# Reading a Nanobody Interface on an SH3 Domain-Containing Protein

How does a binder hold a surface that is greasy and polar at once? Oily side chains want to be covered by other oily side chains, while the polar groups among them want hydrogen bonds or opposite charges. A mutation that serves one need can easily spoil the other.

The target here is a bacterial SH3 domain-containing protein, and the binder is a nanobody. Residues are numbered sequentially along each chain.

Target sequence: MALLRVSGFHNIAAQPQREEELILNTAHIMLAYPDIQSPSRGTLVQLVHGDQILIAMKFDEFWTLVQRET

Starting nanobody: DVQLVESGGGSVQAGGSLRLSCAASGKILSILDMGWFRQAPGKEREGVAAGSSSSGRTYYADSVKGRFTVSLDNAENTVYLQMNSLKPEDTALYYCAALVVLEDSDGDYYVIQYWGQGTQVTVSS

Structure prediction before any mutation:
């Protein structure tokens, strides 16, 4: 399992949000999807504790990163 | 609004089986995933099993692989958890969760997770 430094958003509810650096433990990923609003730029991640984050990286790129680092 | 209703919990002896079900109802544009989390007293909530509605991909916690099976009925917005070879360590409150896509009054899509009330599973030795 790896710790990834990625850009994204902690809270995916409404309201404009600031993109920030996140540390993602790959062991915490349950499932992941292209962002429905911006699939060319974002990935939605479901985490094992029941929270979601939005990664500022398109899904195929994010998936490649996860596979490379694990 | 969206509601999740769980059923199927109960008490069994170790080695037994239970099947949980959870149906989502309400105004839903689509479901991204549905799944099960559990929490035992004094422990953190943990993901148990989940399935993607669109891709068919699944997740299982290492502690339940080979014993639990998650399945989705997309037509009924229902997720199931077949729990076999149950152990006392599986004792917990089991929550259904659904990650859904909704549409607001402006026609914009957004994603939100809903939770069920939880159903107790108790496994005695």
């Amino acid at each position: 399992m790896a710790l990834l430094r990625v850009s994204g958003f902690h809270n995916i509810a409404a309201q404009p949000q600031r993109e920030e650096e996140l540390i993602l433990n790959t062991a915490h990923i349950m499932l992941a999807y292209p962002d429905i609003q911006s699939p060319s730029r974002g990935t939605l991640v479901q985490l094992v504790h029941g929270d979601q984050i939005l990664i500022a990286m398109k899904f195929d790129e994010f998936w490649t990163l996860v596979q490379r680092e694990t | 609004d969206v509601q999740l209703v769980e059923s199927g919990g109960g008490s069994v002896q170790a080695g037994g089986s239970l099947r949980l079900s959870c149906a989502a109802s309400g105004k839903i544009l689509s479901i991204l995933d549905m799944g099960w989390f559990r929490q035992a007293p004094g422990k953190e909530r943990e993901g148990v099993a989940a399935g993607s509605s669109s891709s068919g991909r699944t997740y299982y916690a290492d502690s339940v692989k080979g014993r639990f099976t998650v399945s989705l009925d997309n037509a009924e917005n229902t997720v199931y958890l077949q729990m076999n070879s149950l152990k006392p360590e599986d004792t917990a409150l089991y929550y259904c969760a659904a990650l859904v896509v909704l549409e607001d009054s402006d026609g914009d899509y957004y994603v939100i997770q809903y939770w069920g009330q939880g159903t107790q599973v108790t496994v005695s030795s």

The target's site offers Met30, Leu31, Ile36, Leu44 and Val48 as greasy surface, with Tyr33, Gln37, Gln46 and Gln52 as polar partners. In the starting design, the binder's Asp33 hydrogen-bonds to the target's Tyr33 and Gln46, Tyr59 covers Met30 and Val48, and Val111 nestles against Ile12, Ile36 and Leu44.

Structures and binding changes alike are computer predictions, and no measurement has confirmed them. Each round applies its mutations together to the baseline, the best design so far.

## Asp33Phe, Arg57Phe, Leu99Ser

What happens if the binder's Asp33 and Arg57 both become phenylalanine while Leu99 becomes serine? The modelled interaction gets much weaker, and the baseline stays. Asp33 was hydrogen-bonded to the target's Tyr33 and Gln46; Phe33 touches Met30, Leu31 and Gln46 but makes neither bond. Ser99 swaps greasy contact with Gln52 for a hydrogen bond, and Phe57 keeps only a slight touch on Leu31. Probably an oily ring at 33 leaves polar partners unsatisfied.

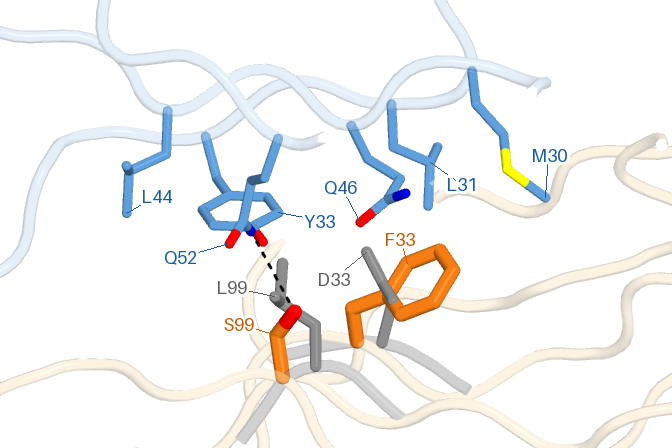
Asp33Phe and Leu99Ser in close-up, with the old side chains gray, the new ones orange and target residues, including Tyr33, Gln46 and Gln52, blue. The close-ups each come from a single predicted structure, whose polar contacts are dashed; only those that persist from model to model count as bonds in the text.

## Arg57Pro, Tyr59Phe, Asp108Gln

Can the second loop take a proline at 57 and lose the Tyr59 hydroxyl, with Asp108Gln added in the third? Much weaker is the modelled verdict, so the baseline is unchanged. Tyr59 had covered the target's Met30 and Val48, while Arg57 grazed Leu31 and Trp63 and Asp108 grazed Gln37. The new contacts cannot be read reliably. Proline's stiff backbone may disturb the loop, but the round doesn't separate the three mutations.

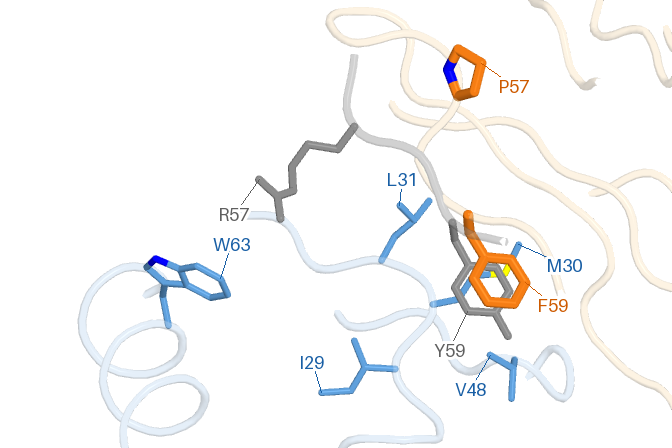
Tyr59Phe and Arg57Pro in close-up, with the target's Met30, Val48 and Trp63 among the residues drawn.

## Ser52Ala, Tyr109Pro, Val111Leu

Does a small trim at Ser52 combine well with Tyr109Pro and Val111Leu? No: the modelled interaction gets much weaker, and the baseline holds. Before the change, Tyr109 met the target's Ile36 and its backbone hydrogen-bonded to Gln37, Val111 sat against Ile12, Ile36 and Leu44, and Ser52 made only slight contact. The model offers no dependable view of the replacements. Proline restricts the backbone, so the bond to Gln37 may be hard to keep.

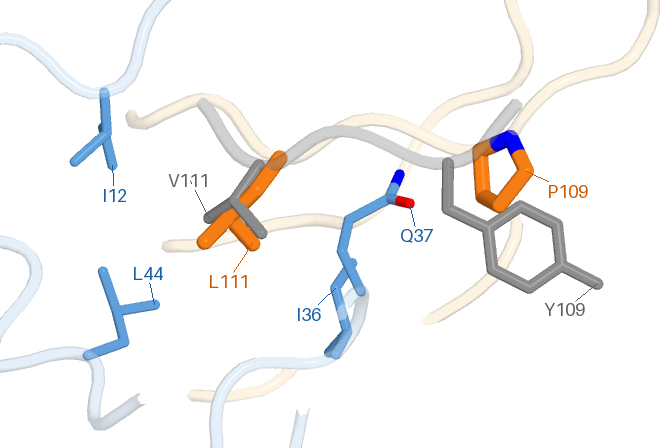
Val111Leu and Tyr109Pro laid onto the earlier design's pose, near the target's Ile12, Ile36, Gln37 and Leu44.

## Tyr59Phe, Leu99Arg, Val111Trp

What if Leu99 turns into arginine and Val111 into tryptophan, alongside Tyr59Phe? The modelled interaction becomes much weaker, and none of the three is kept. Leu99 had rested on the target's Gln52, Val111 on Ile12, Ile36 and Leu44, and Tyr59 on Met30 and Val48. Where the new side chains settle is uncertain. One plausible cost is the charge that Arg99 brings to a spot where leucine made greasy contact.

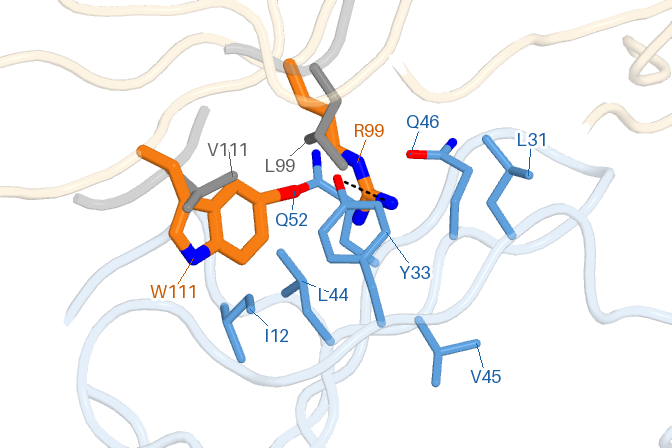
Leu99Arg and Val111Trp in close-up, with the target's Ile12, Leu44 and Gln52 among the residues drawn.

## Asp33Glu, Arg57Lys, Tyr59Trp

Three conservative-looking swaps, Asp33Glu, Arg57Lys and Tyr59Trp: is similar chemistry enough? Apparently not, since the modelled interaction gets much weaker and the baseline remains. Asp33 had bonded to the target's Tyr33 and Gln46, Tyr59 had covered Met30 and Val48, and Arg57 had contributed little. No trustworthy set of new contacts emerges. Glutamate keeps the negative charge but is longer, so it may not fit the same hydrogen bonds.

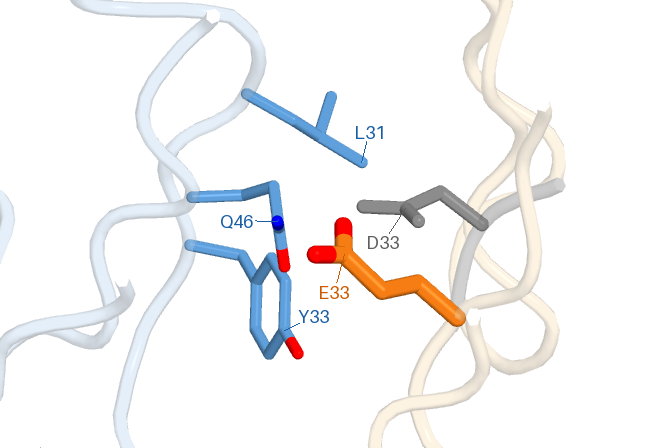
Asp33Glu in close-up, beside the target's Leu31, Tyr33 and Gln46.

## Asp33Asn, Ser52Ala, Arg57Thr

Could position 33 give up its charge but keep its shape, as Asp33Asn does, with Ser52Ala and Arg57Thr alongside? The modelled interaction gets weaker, plainly though not drastically, and the baseline stands. Asn33 still lies against the target's Leu31 and Tyr33 and bonds to Tyr33, but its bond to Gln46 is gone. Ala52 makes the same slight contacts as serine, while Thr57 no longer reaches Trp63. The missing charge at 33 is a likely contributor.

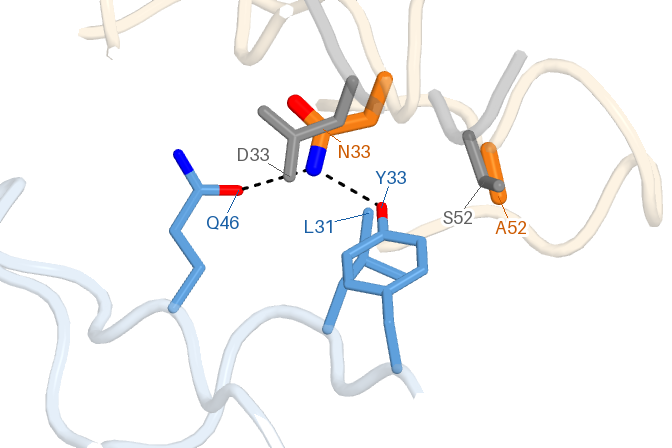
Asp33Asn and Ser52Ala in close-up, beside the target's Leu31, Tyr33 and Gln46.

## Ser52Asp, Tyr59Ser, Val111Glu

What do two new acids, Ser52Asp and Val111Glu, do when Tyr59Ser joins them? They come with a much weaker modelled interaction, and the baseline is kept. Val111 had been among the target's Ile12, Ile36 and Leu44, and Tyr59 had covered Met30 and Val48; Ser52 had only grazed Leu31 and Tyr33. The new arrangement is unclear. Glu111 may suffer from putting a negative charge near the target's own acid, Asp35, the neighbor of Ile36.

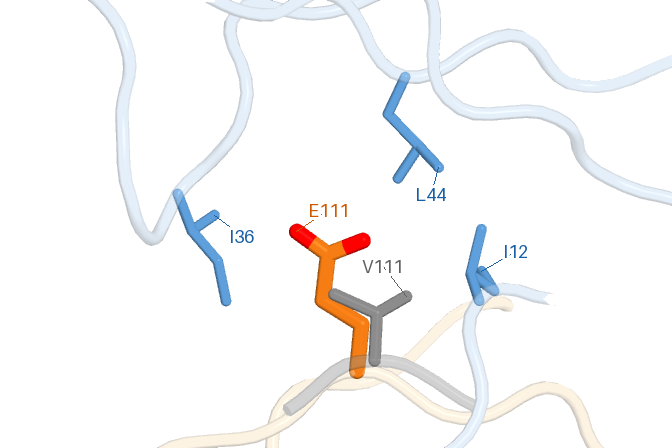
Val111Glu laid onto the earlier design's pose, near the target's Ile12, Ile36 and Leu44.

## Ser52Tyr, Arg57Ser, Gln113Arg

Is Gln113 replaceable by arginine when Ser52Tyr and Arg57Ser are made too? The modelled interaction gets much weaker, leaving the baseline as it was. Gln113 had hydrogen-bonded to the side chains of the target's Gln46 and Gln52 and to the backbone of Gly50, whereas residues 52 and 57 had made only light contacts. The replacements cannot be placed with confidence. Arginine is longer and charged, so it may not fit glutamine's bonding pattern.

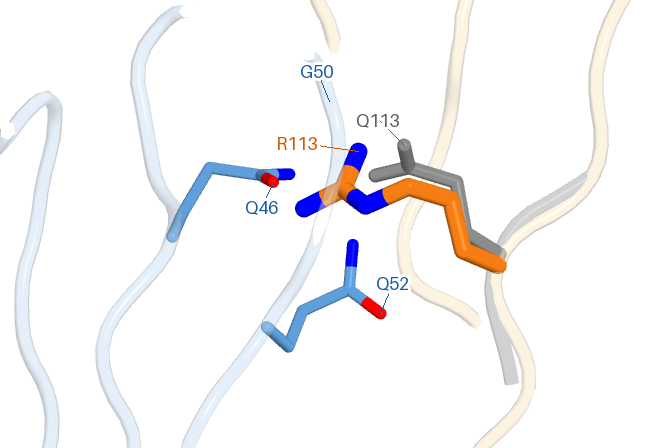
Gln113Arg laid onto the earlier design's pose, near the target's Gln46, Gly50 and Gln52.

## Leu32Trp, Asp33Asn, Tyr110Trp

Do bigger rings help, with Leu32Trp and Tyr110Trp placed around Asp33Asn? The modelled interaction gets much weaker, so the baseline carries on. Leu32 had touched the target's Tyr33 and hydrogen-bonded to it through its backbone, Asp33 had bonded to Tyr33 and Gln46, and Tyr110 had just brushed Gln37. The new contacts are not resolved. Asparagine again gives up the charge at 33, which may be part of the loss.

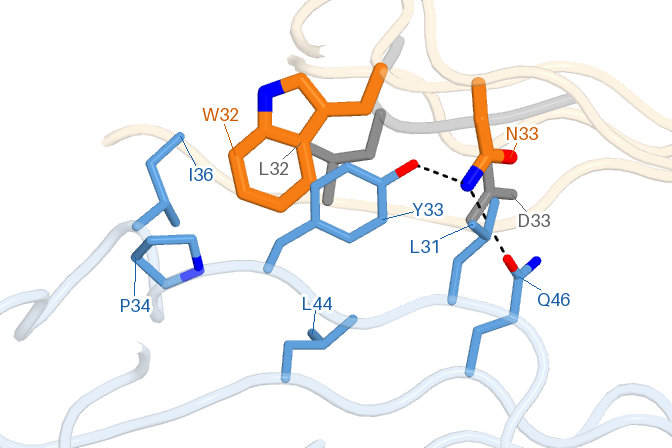
Asp33Asn and Leu32Trp in close-up, with the target's Tyr33, Ile36 and Gln46 among the residues drawn.

## Leu99Phe, Tyr109Leu, Val111Arg

How does the third loop fare with Leu99Phe, Tyr109Leu and Val111Arg together? The modelled interaction gets stronger, and all three mutations enter the baseline. Phe99 reaches the target's Ile12 and Leu44 as well as Gln52. Leu109 loses contact with Ile36 but keeps the backbone bond to Gln37. Arg111 gives up Ile12 and Ile36, keeps Leu44, and gains a salt bridge with Asp35 and a hydrogen bond to Gln37. The pairing of opposite charges probably helps, though the round cannot divide the credit.

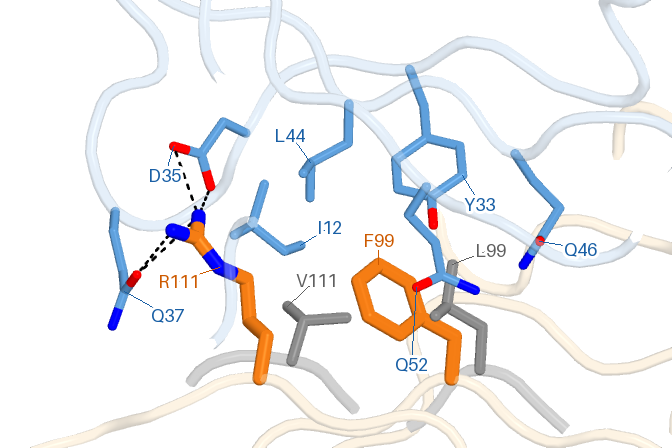
Val111Arg and Leu99Phe in close-up, with the target's Ile12, Asp35, Gln37 and Leu44 among the residues drawn.

## Leu32Lys, Asp33Glu, Arg111Tyr

With arginine now at 111, what follows from Arg111Tyr, plus Leu32Lys and Asp33Glu? The modelled interaction gets much weaker, and the baseline keeps its arginine. Arg111 had held the target's Asp35 and Gln37, Leu32 had met Tyr33 and Ile36, and Asp33 had bonded to Tyr33 and Gln46. The model doesn't settle on clear substitutes for these contacts. Tyrosine carries no positive charge, so it cannot replace the salt bridge, a likely part of the loss.

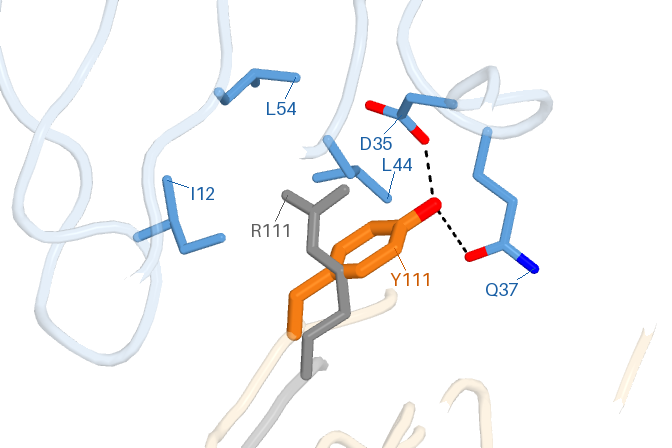
Arg111Tyr in close-up, with the target's Asp35, Gln37 and Leu44 among the residues drawn.

## Leu32Tyr, Asp33Ser, Arg111Leu

Can uncharged side chains do the work, through Leu32Tyr, Asp33Ser and Arg111Leu? The modelled interaction again gets much weaker, and the baseline is retained. Tyr32 preserves contact with the target's Tyr33 and Ile36. Ser33 even keeps the hydrogen bonds to Tyr33 and Gln46, though it loses Leu31. Leu111 covers Ile36 and Leu44 but has no bond to Asp35 or Gln37. Since many other contacts survive, the lost salt bridge is a reasonable suspect.

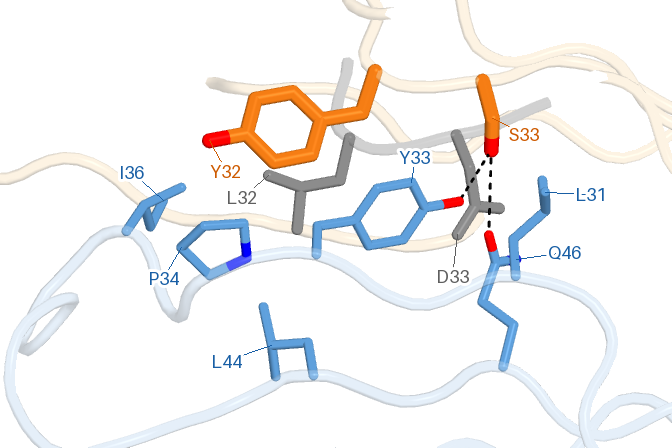
Asp33Ser and Leu32Tyr in close-up, with the target's Leu31, Tyr33, Ile36 and Gln46 among the residues drawn.

## Leu32Arg, Ser52Asp, Phe99Met

What changes when Leu32Arg and Ser52Asp add charges and Phe99Met replaces a ring with a flexible chain? The modelled interaction gets stronger, and the three mutations join the baseline. Arg32 stays on the target's Tyr33 but leaves Ile36; Asp52 makes slight contact with Leu31, Ala32 and Tyr33; Met99 keeps Leu44 and Gln52 but not Ile12. Elsewhere, Leu109 now meets Ile36, while Gln113 loses its bond to the Gly50 backbone. These mixed gains and losses don't clearly explain the improvement.

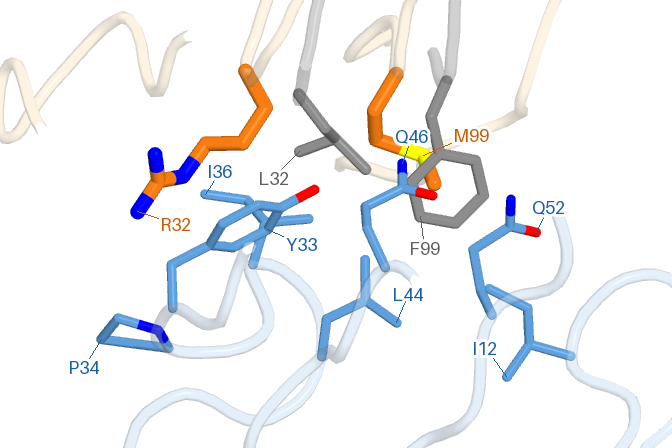
Phe99Met and Leu32Arg in close-up, with the target's Tyr33, Ile36, Leu44 and Gln52 among the residues drawn.

## Asp33Asn, Tyr59Phe, Leu109Gly

Does the new baseline tolerate Asp33Asn, Tyr59Phe and Leu109Gly? It doesn't seem to: the modelled interaction gets much weaker, and the baseline stays put. Phe59 retains the target's Met30 and Val48, but Asn33 loses Gln46, and Gly109 gives up Ile36 for a faint touch on Gln37. Arg111 also loses its backbone bond to Gln37. Glycine has no side chain with which to cover Ile36, which may account for some of the damage.

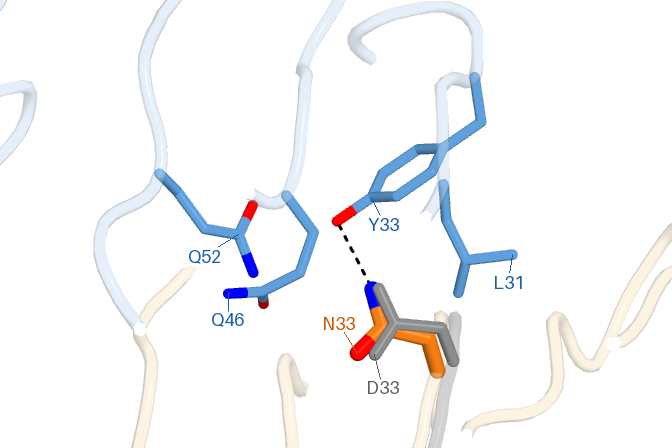
Asp33Asn in close-up, beside the target's Leu31, Tyr33, Gln46 and Gln52.

## Arg32Tyr, Asp52Asn, Leu109Ile

Is isoleucine as good as leucine at 109, when Arg32Tyr and Asp52Asn come with it? The modelled interaction gets much weaker, and the baseline is not altered. Arg32 had lain against the target's Tyr33, Leu109 against Ile36, and Asp52 had made only glancing contact. With no reliable view of the new interface, the contacts do not explain the size of the drop.

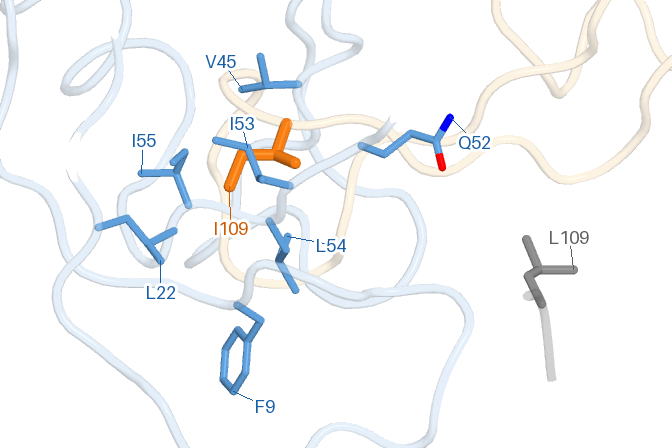
Leu109Ile laid onto the earlier design's pose, with the target's Val45, Gln52 and Leu54 among the residues drawn.

## Tyr59His, Leu109Ile, Arg111His

Could histidine stand in at two places, Tyr59His and Arg111His, with Leu109Ile between them? The modelled interaction gets much weaker, so the baseline survives. Tyr59 had covered the target's Met30 and Val48, Leu109 had met Ile36, and Arg111 had joined Asp35 in a salt bridge while bonding to Gln37. The new contacts remain uncertain. Histidine is shorter than arginine and often uncharged, so its hold on Asp35 may be poorer.

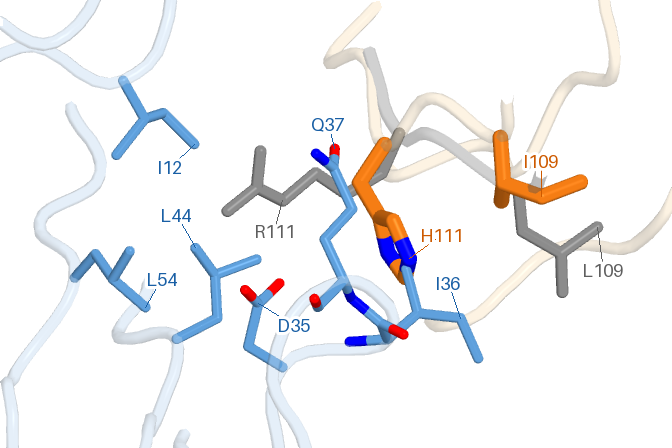
Arg111His and Leu109Ile laid onto the earlier design's pose, with the target's Asp35, Ile36 and Gln37 among the residues drawn.

## Asp52Trp, Tyr59Arg, Gln113Arg

What if Asp52 becomes tryptophan while Tyr59 and Gln113 both become arginine? Much weaker once more, according to the model, and the baseline persists. Tyr59 had sat on the target's Met30 and Val48, Gln113 had bonded to Gln46 and Gln52, and Asp52 had touched its neighbors only lightly. No firm contacts can be assigned afterward. A charged arginine at 59 probably suits the greasy Met30 and Val48 poorly.

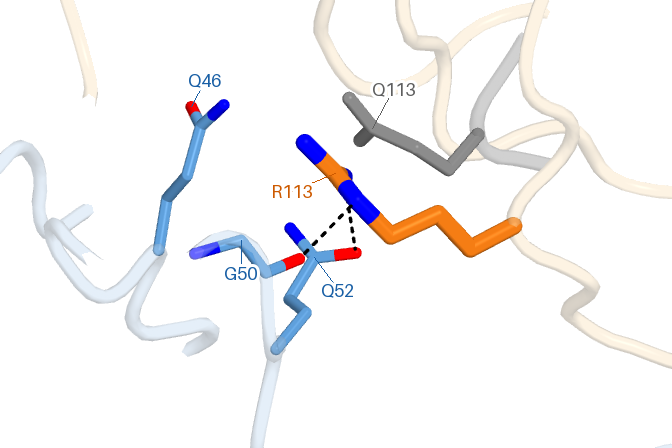
Gln113Arg in close-up, beside the target's Gln46, Gly50 and Gln52.

## Asp33Glu, Gly51Ser, Val101Pro

Does Asp33Glu fare well in this baseline, accompanied by Gly51Ser and Val101Pro? The modelled interaction gets much weaker, and no mutation is adopted. Asp33 had touched the target's Leu31, Tyr33 and Gln46 and bonded to the latter two; Gly51 and Val101 had made slight contacts with Leu31 and Ile36. The altered interface is not confidently modelled. Glutamate's extra length may again be awkward, but the other two changes could matter as well.

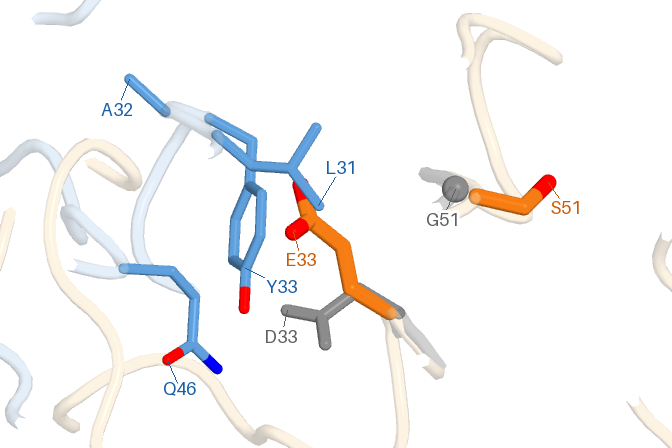
Asp33Glu and Gly51Ser laid onto the earlier design's pose, near the target's Leu31, Ala32, Tyr33 and Gln46.

## Arg32Leu, Asp33Arg, Asp52Ala

What happens when the charge at 33 is reversed by Asp33Arg, and Arg32Leu and Asp52Ala remove two others? The modelled interaction gets much weaker, and the baseline is unchanged. Arg33 still touches the target's Leu31, Tyr33 and Gln46 but bonds only to Gln46. Leu32 stays on Tyr33, Leu109 loses Ile36, and Arg111 loses its backbone bond to Gln37. Swapping a negative charge for a positive one at 33 is a plausible cause.

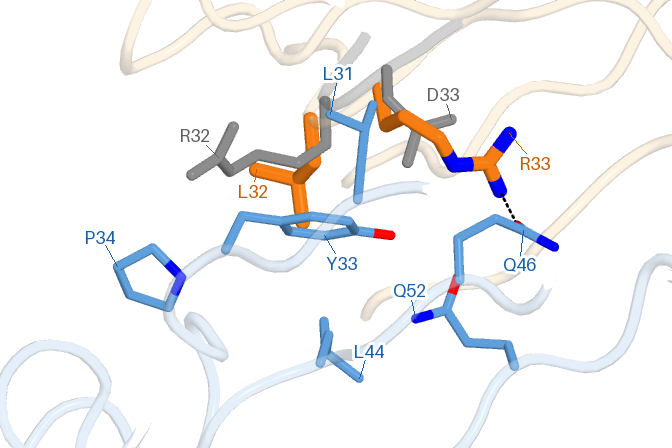
Asp33Arg and Arg32Leu in close-up, with the target's Leu31, Tyr33 and Gln46 among the residues drawn.

## The design that stands at the end

The best design is the baseline formed by Leu32Arg, Ser52Asp and Phe99Met on top of Tyr109Leu and Val111Arg. Relative to the start, it carries Leu32Arg, Ser52Asp, Leu99Met, Tyr109Leu and Val111Arg, and its modelled interaction is much stronger.

Final nanobody: DVQLVESGGGSVQAGGSLRLSCAASGKILSIRDMGWFRQAPGKEREGVAAGDSSSGRTYYADSVKGRFTVSLDNAENTVYLQMNSLKPEDTALYYCAAMVVLEDSDGDLYRIQYWGQGTQVTVSS

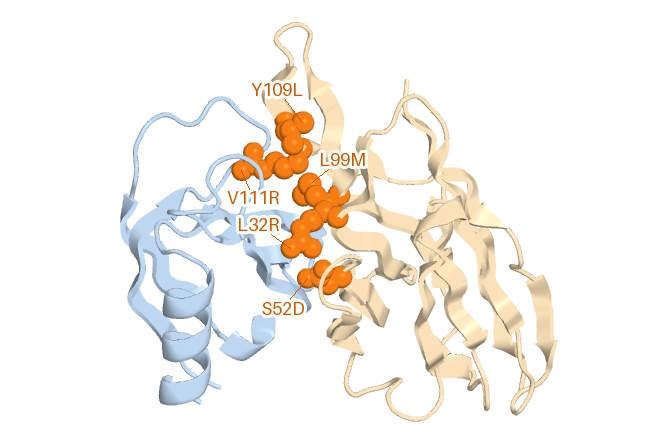
The whole final complex, with the target pale blue, the binder pale orange and the side chains that differ from the start shown as orange spheres.

## What this target wants from a binder

The predictions favor a short acid at binder position 33, facing the target's Tyr33 and Gln46. Phenylalanine, glutamate, asparagine, serine and arginine all appear there only in weakened designs, always with companion mutations. Serine keeps both hydrogen bonds, so those bonds alone may not be the whole story.

At 111, arginine is favored for its salt bridge with the target's Asp35 and its bonds to Gln37. Tyrosine, leucine and histidine fare worse in its place, again in company. At 99, a greasy side chain that reaches Leu44 and Gln52 looks suitable: phenylalanine and then methionine appear in the improved designs, serine and arginine in weakened ones. Leucine is the favored choice at 109, near Ile36, over proline, glycine or isoleucine.

Tyrosine at 59 covers Met30 and Val48, and no substitute tried there accompanies a gain. Phenylalanine can keep those contacts, so the hydroxyl's importance stays open. Glutamine at 113 suits Gln46 and Gln52, and arginine is best avoided there. Arginine at 32 and aspartate at 52 belong to the best design, but their separate value is unproven; aspartate at 52 also appears in a weakened one.

The broad pattern is to cover the greasy patches, answer Asp35 with a positive charge, and keep a compact negative charge beside Tyr33 and Gln46. Testing these mutations singly would show which of them truly matter.